Fitting a helical minibinder to a SnoaL-like protein

A protein surface made mostly of β-strands poses a problem of both shape and chemistry. Its nonpolar side chains need covering without crowding, while any polar groups buried alongside them need partners to replace water. The site studied here, on a SnoaL-like protein from Roseibium, mixed aromatic and aliphatic residues with polar and charged ones, on strands and nearby loops.

Target sequence (possibly one domain of the protein): MNPPGKQITNGFNGRLEKRFQAFFYDWMFGDEMSPEQVLETYFDPGFTAVIDWHSLSRAEFGSRIKRMRQEAVVQNQVFHQMMEDGDRLFSMHELSGVSLASGKPFETFAIAYFEFNDNRLLRGYLNSVTKGDARDRDIASQH

Starting binder, 79 residues: MTRQERIARLFMRLLREVIAEYREELRSPDVSREEREELRESLDVLFETRRFLRRQFPDVFAGEEDEDEEEEREYRRDR

Backbone model:
Amino acid sequence: MNPPGKQITNGFNGRLEKRFQAFFYDWMFGDEMSPEQVLETYFDPGFTAVIDWHSLSRAEFGSRIKRMRQEAVVQNQVFHQMMEDGDRLFSMHELSGVSLASGKPFETFAIAYFEFNDNRLLRGYLNSVTKGDARDRDIASQH
Amino acid sequence: MTRQERIARLFMRLLREVIAEYREELRSPDVSREEREELRESLDVLFETRRFLRRQFPDVFAGEEDEDEEEEREYRRDR
Repeated sequence: MNPPGKQITNGFNGRLEKRFQAFFYDWMFGDEMSPEQVLETYFDPGFTAVIDWHSLSRAEFGSRIKRMRQEAVVQNQVFHQMMEDGDRLFSMHELSGVSLASGKPFETFAIAYFEFNDNRLLRGYLNSVTKGDARDRDIASQH
Repeated sequence: MTRQERIARLFMRLLREVIAEYREELRSPDVSREEREELRESLDVLFETRRFLRRQFPDVFAGEEDEDEEEEREYRRDR
């Protein structure tokens, strides 16, 4: 078992900011939570995402959560900027680690906007870019 | 330039590239009405995120407000 990865929150301590950080921690580093448990804990039953202007269902997004665990060992995660306003959250974050497909390092830089229903994610808008081996361009975000 | 400044510029480049891609896609006759609505919603979010990023790193993006704001005015005029 690999040692737990490192999350750097940079002091973003708002209610939604902490909730999103907890989701990312349990997703990337919490190996005792299944992808289904992550979805149930952090996502509204009606969750949808928009990635590259295409809608994804909750189930489709859940498959991406599962695939990320299967294809990468995430070693570091950094929240560079976050802001919340009511039930809205903006995040600019980075994750890095090693691809299991290529054996090579990767770095993913992401912008994310989420709307929450209480403490659960309801709707997300996500874009990212990944740097590293050419085989890994879509490791975190591309469809 | 610091690491934080390099990262801010990477995020801004990503935002601008995605905004340009979505605006180009809105010009396509092949995009459905529903897809146009999703593109417009996404662009609204992306413009707001770009404004947020400029405000968080004002020294890095000094002097870039006018061009970004003109793009946003053009978009609002056309939608």

All structures and binding outcomes described here were computed, not measured. The binder met the target mainly through helices 1 and 2. Each mutant was made from, and compared with, the best design so far, called the parent.

Mutant 1. L14I/E41L changed both helices. Binder Leu14, on helix 1, had rested against target Ile111, Ser128 and Val129, while Glu41, on helix 2, had formed a salt bridge with target Arg123 and a hydrogen bond with Tyr125. The mutant was a much poorer predicted binder and was dropped. It could not be placed reliably on the target. Leucine cannot make glutamate's polar bonds, and β-branched isoleucine suits helices less well than leucine, so either mutation could have been responsible.

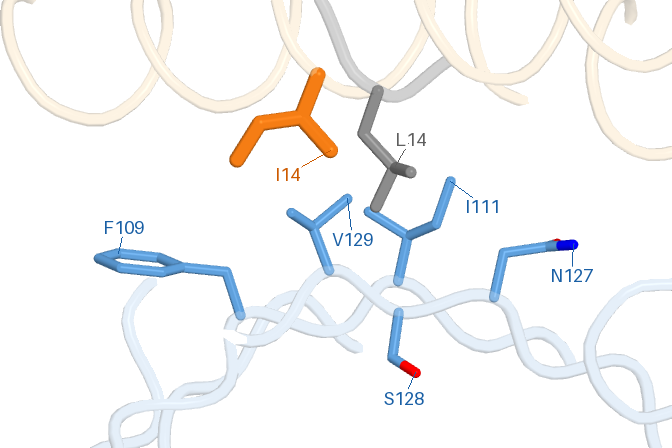
L14I near target Phe109, Ile111, Asn127, Ser128 and Val129, with the old side chain gray, the new one orange and target residues blue. Dashes in these pictures mark polar contacts in a single prediction; some don't hold up in repeat predictions, and the text doesn't count them.

Mutant 2. E25D/L39Y altered binder Glu25 on helix 1 and Leu39 on helix 2, both of which had leaned on Trp53 in a target loop. Together the mutations were predicted to diminish binding sharply, and no dependable arrangement of the complex emerged. Aspartate may have fallen short of the indole ring, or tyrosine may have crowded it; the two effects were not separated.

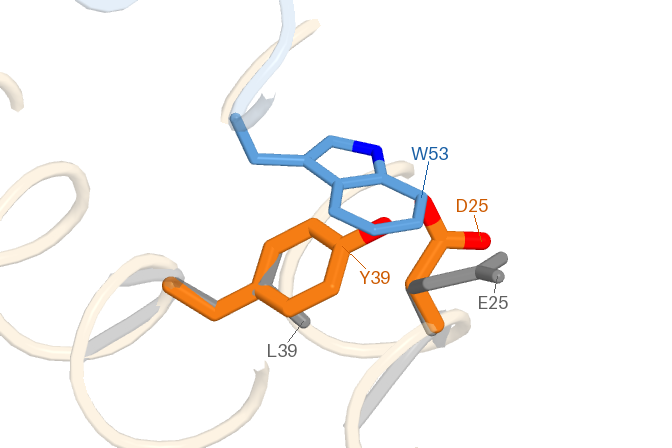
E25D/L39Y overlaid on the parent's pose, beside target Trp53.

Mutant 3. E38G removed a helix 2 side chain that had hydrogen-bonded to target Ser55. The result was a poorer predicted binder, so the starting design remained the parent. The mutant's position on the target was uncertain. Losing the hydrogen bond and adding glycine's flexibility may have been more than this particular parent could absorb.

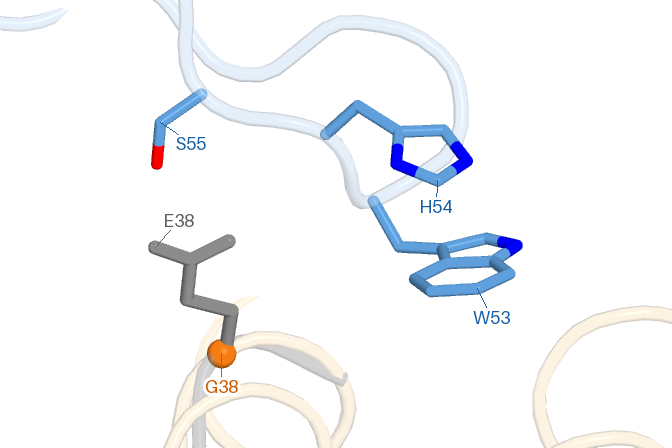
E38G overlaid on the parent's pose, near target Trp53, His54 and Ser55.

Mutant 4. I7E/L10F changed helix 1, where binder Ile7 had touched target His80 and Leu10 had touched Phe109. The pair was predicted to boost binding greatly, and this mutant became the parent. Glu7 and Phe10 kept the same partners, while an approach between binder Arg13 and target Lys131, both positive, disappeared. Binder Phe11 also lost contact with Ile111, and Gln56 with Gln81. A carboxylate beside histidine, stacking of aromatic rings or reduced repulsion could each have helped, and neither mutation could be credited alone.

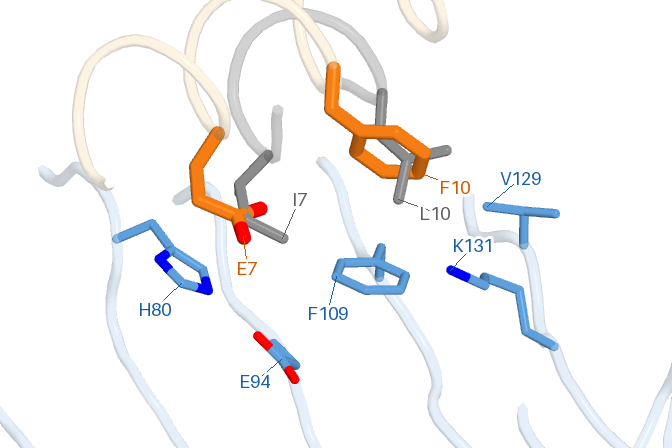
I7E/L10F with target His80, Glu94, Phe109, Val129 and Lys131.

Mutant 5. L53F enlarged binder Leu53, which had met target Met92 from late in helix 2. This was a far poorer predicted binder than the parent. Phe53 reached Gln81 and Met83 as well as Met92, but the neighboring binder Phe52 left Met92 and gained Asp85. The ring probably disturbed the fit of this end of the helix, despite touching more of the target.

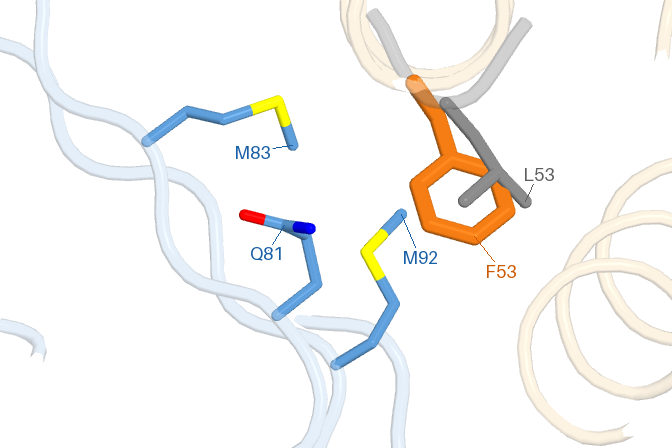
L53F among target Gln81, Met83 and Met92.

Mutant 6. F11L replaced the helix 1 ring that had lain against target His80, Met92 and Phe109. Predicted binding diminished severely, and the mutant found no trustworthy placement. Leucine is also hydrophobic, so the loss suggested that this spot needed the size or flat face of phenylalanine.

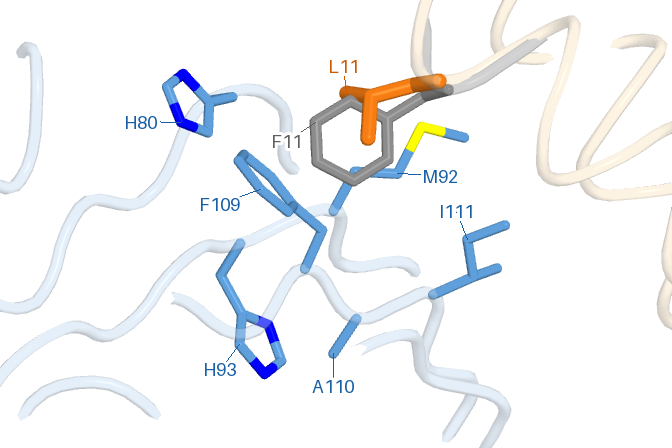
F11L overlaid on the parent's pose, with target His80, Met92, Phe109 and Ile111.

Mutant 7. L46F enlarged binder Leu46, in the middle of helix 2, which had only grazed target Asn127. A better predicted binder resulted, and it took over as parent. Phe46 reached Ile111 and Leu126, and the binder settled into a different position. Its Arg3 gained target Asn10, Phe10 gained Met92, and Phe11 exchanged His80 and Phe109 for Gln81, while Tyr22 left Asp52. The ring likely filled nonpolar space that leucine had left open, although the repositioning may also have contributed.

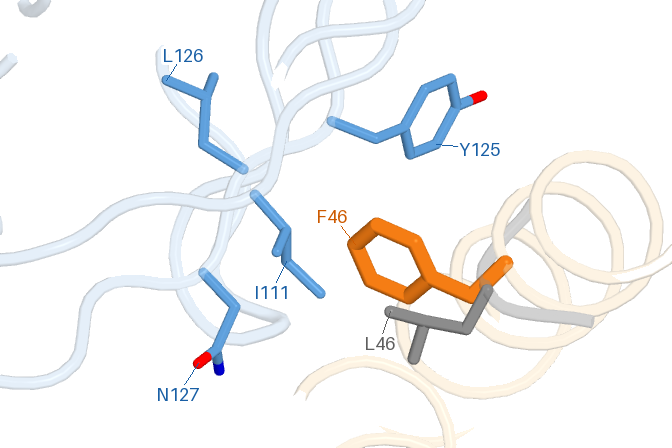
L46F with target Ile111, Tyr125, Leu126 and Asn127.

Mutant 8. Q4R changed binder Gln4, near the start of helix 1, which had hydrogen-bonded to target Gln81. Predicted binding was essentially unchanged, and the parent was retained. Arg4 bonded instead to the backbone of target Asn10 and lay against Phe12, apparently trading one interaction for others of similar worth.

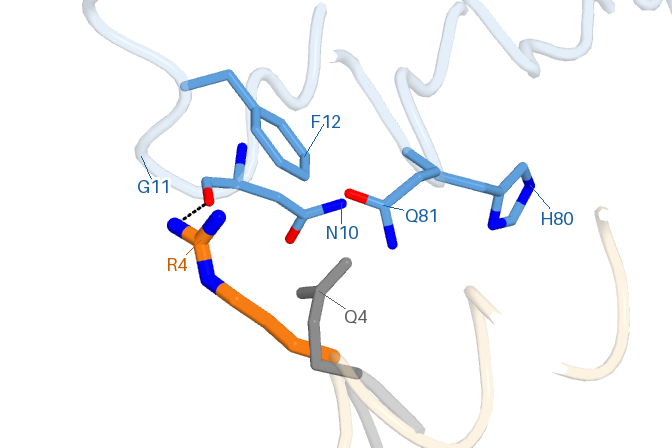
Q4R with target Asn10, Phe12, His80 and Gln81.

Mutant 9. E38G was tried again, now on a parent carrying I7E/L10F/L46F. Here binder Glu38 had touched target Val50, Trp53 and Ser55, with a hydrogen bond to the serine. This time the mutation was predicted to boost binding, and it was carried forward. Gly38 only brushed those residues, and binder Glu41 lost its salt bridge with Arg123, so the contacts did not explain the gain. The repositioned helix may have fitted better without a long side chain here. Compared with mutant 3, this showed that a mutation's effect could reverse with its background.

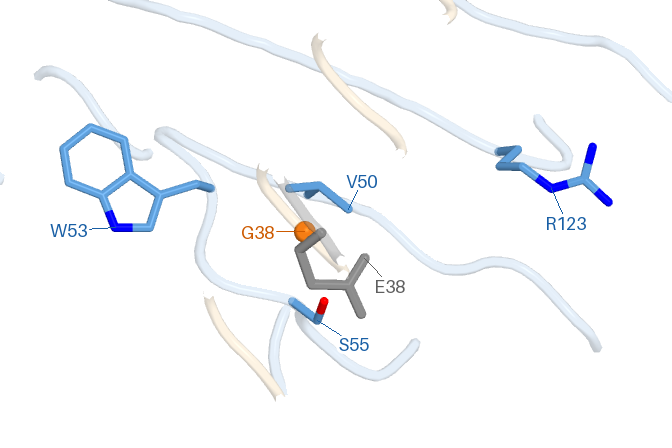
E38G with target Val50, Trp53, Ser55 and Arg123.

Mutant 10. E25S shortened binder Glu25, which had lain alongside target Trp53. The mutant was neither a better nor a poorer predicted binder and was not kept. Ser25 scarcely reached the ring, suggesting that the glutamate's contact contributed little in this parent.

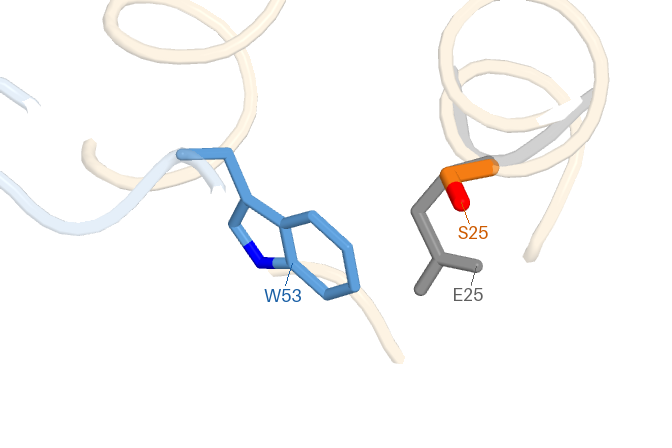
E25S beside target Trp53.

Mutant 11. L53Y replaced binder Leu53, which by now rested on target Met83. The mutation was predicted to diminish binding greatly. Tyr53 touched Gln81, Met83 and Phe90, but on helix 1, Glu7 lost both its hydrogen bond and its packing with His80, and Phe11 left Gln81. As in mutant 5, an aromatic ring seemed too bulky here, gaining local contacts while unsettling other residues.

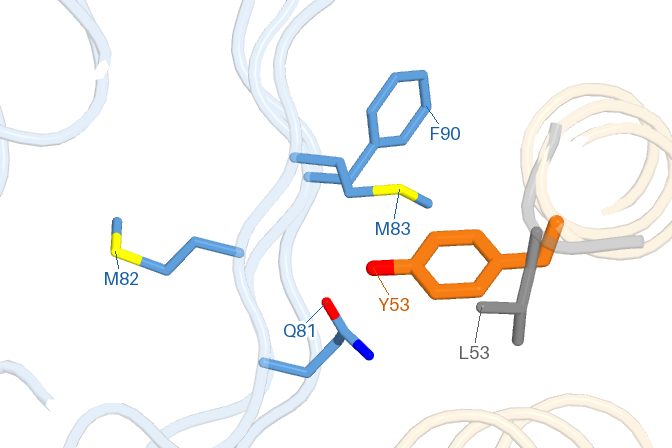
L53Y among target Gln81, Met82, Met83 and Phe90.

Mutant 12. E35D shortened binder Glu35, early in helix 2, which had touched target Trp53 and His54 and hydrogen-bonded to the histidine. It made no appreciable difference to predicted binding, and Glu35 stayed. Asp35 kept the hydrogen bond and the tryptophan contact, so either length of acidic side chain appeared adequate.

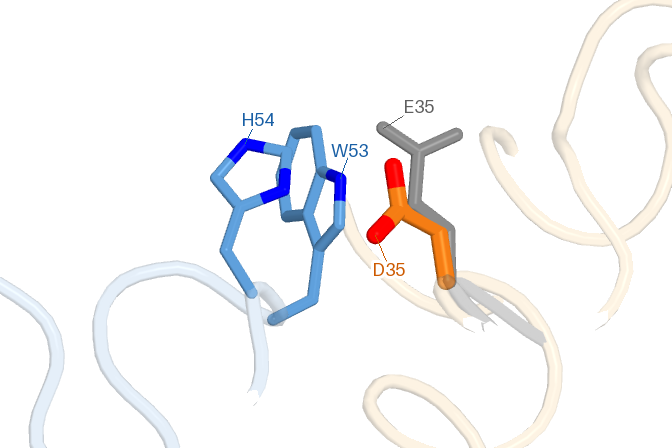
E35D beside target Trp53 and His54.

Mutant 13. G38A added a methyl group where binder Gly38 had skimmed target Val50, Trp53 and Ser55. The mutant was about as good a predicted binder as the parent, which was kept. Ala38 made fuller contact with Val50 and Trp53, while binder Tyr22 and Phe46 lost their packing against Asn127. In this background, a small side chain seemed to serve as well as none.

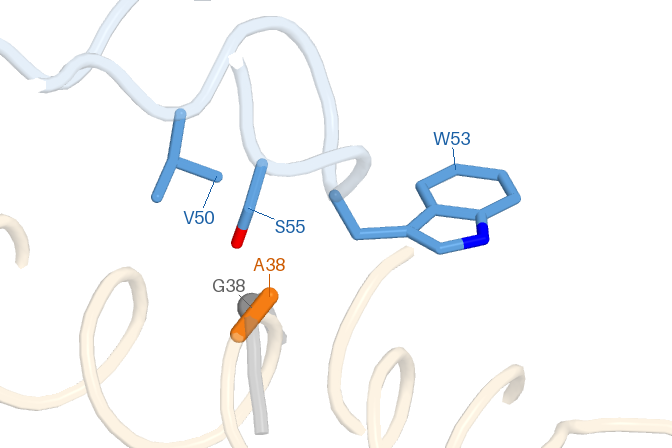
G38A with target Val50, Trp53 and Ser55.

Mutant 14. F10L restored the original leucine in place of binder Phe10, which had covered target Met92 and Phe109. Predicted binding held roughly level, and the reversion was not adopted. Leu10 touched the same residues, although Tyr22 and Phe46 again eased away from Asn127. An aromatic ring therefore seemed unnecessary here. This hinted that Glu7 had mattered in mutant 4, but the parent had since changed.

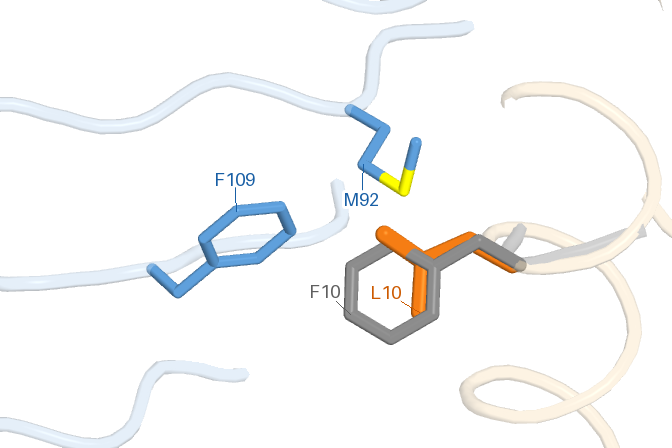
F10L against target Met92 and Phe109.

Mutant 15. E7A/F11T trimmed two helix 1 side chains. Binder Glu7 had hydrogen-bonded to target His80, and Phe11 had nestled among Gln81, Ser91, Met92 and Ile111. The double mutant was a much poorer predicted binder, with no credible model of the complex. Losing the ring could have sufficed, given mutant 6, but the cost of losing the carboxylate was not isolated.

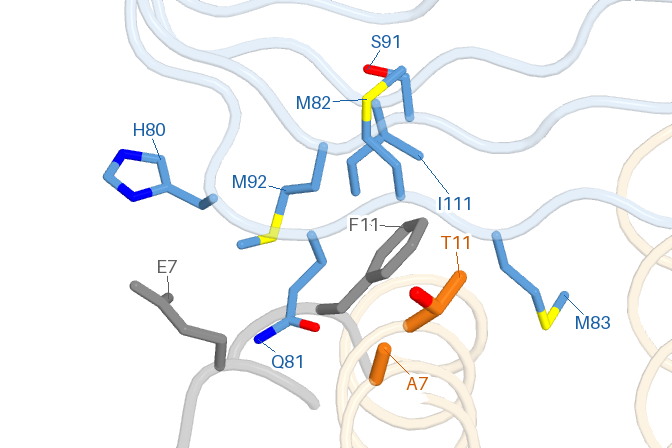
E7A/F11T with target His80, Gln81, Ser91, Met92 and Ile111.

Mutant 16. Q4R was repeated on the parent containing Gly38, in which binder Gln4 had touched target Phe12 and hydrogen-bonded to Gln81. It was now predicted to diminish binding and was dropped. Arg4 again met Phe12 and the backbone of Asn10, just as in mutant 8. The bond to Gln81 may have mattered more in this parent, but the contacts did not account for the difference.

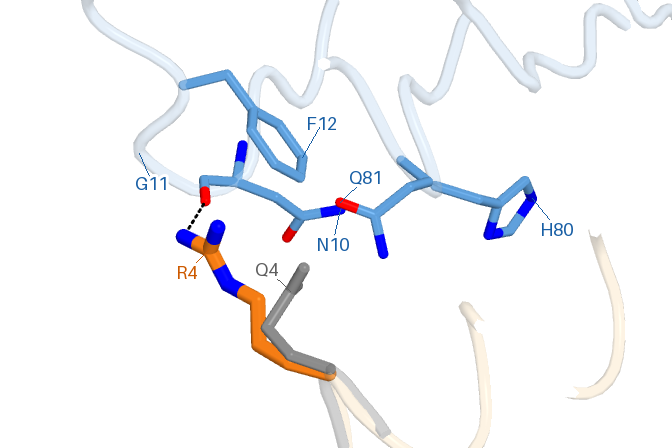
Q4R with target Asn10, Gly11, Phe12 and Gln81.

Mutant 17. E25K reversed the charge of binder Glu25, the neighbor of target Trp53. Predicted binding stayed about the same, and the parent stood. Lys25 still lay along the ring, while binder Tyr22 lost its packing against Asn127. Together with mutant 10, this suggested that neither charge nor length mattered much at position 25, and it pointed tentatively to L39Y as the difficulty in mutant 2.

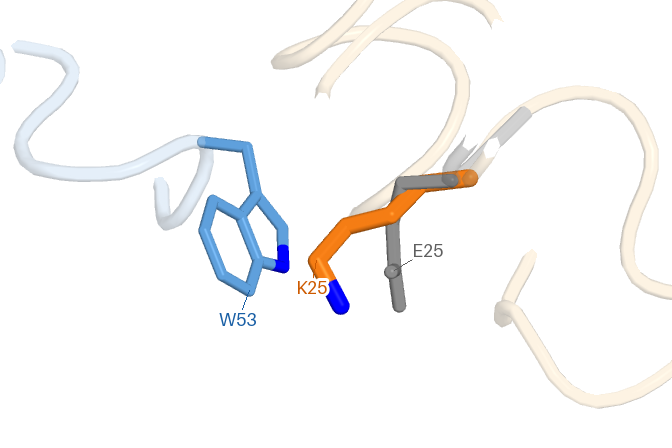
E25K beside target Trp53.

The best design was mutant 9, which carried I7E/L10F/E38G/L46F. It was a far better predicted binder than the starting design, and its interface was modelled with confidence.

Final binder: MTRQEREARFFMRLLREVIAEYREELRSPDVSREEREGLRESLDVFFETRRFLRRQFPDVFAGEEDEDEEEEREYRRDR

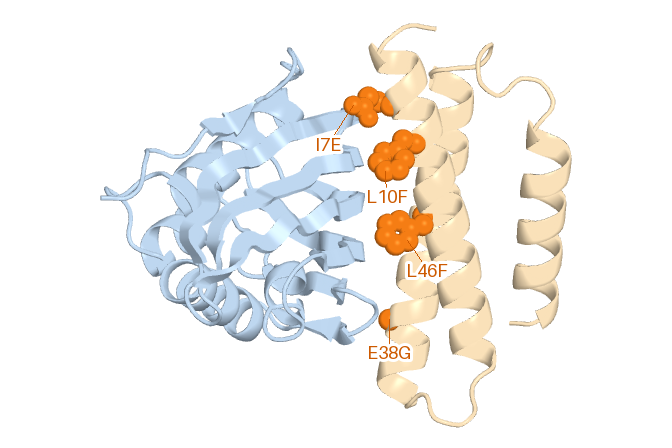
The final complex, with the target pale blue, the binder pale orange and the side chains that differ from the start shown as orange spheres.

The predictions favored a hydrophobic center fitted closely to the target's strands. The clearest preferences were for phenylalanine at binder position 11, against target Met92 and Ile111, and at position 46, against Ile111 and Leu126. Position 10 accepted leucine or phenylalanine over Met92 and Phe109, whereas position 53, beside Met83, favored leucine over either aromatic residue tried. Binder Leu14, Leu15, Val18, Leu39, Val45 and Phe52 added nonpolar contacts, though none was tested alone.

Around this center, the favored design paired polar groups: binder Glu7 with target His80, Gln4 with Gln81, Tyr22 with Asn127, Glu41 with Tyr125, Glu48 with Arg88, and Glu35 with His54, where aspartate served equally well. Most of these pairings were not individually tested. Position 38 favored glycine or alanine, although the benefit of glycine appeared only after the earlier mutations, and position 25 tolerated glutamate, serine or lysine.

The predictions argued against shrinking Phe11, putting a ring at position 53, using arginine at position 4, and introducing L14I/E41L or E25D/L39Y as pairs. They favored added bulk where the target appeared to leave room for it, as at position 46, and small residues where a helix passed close to Val50 and Trp53.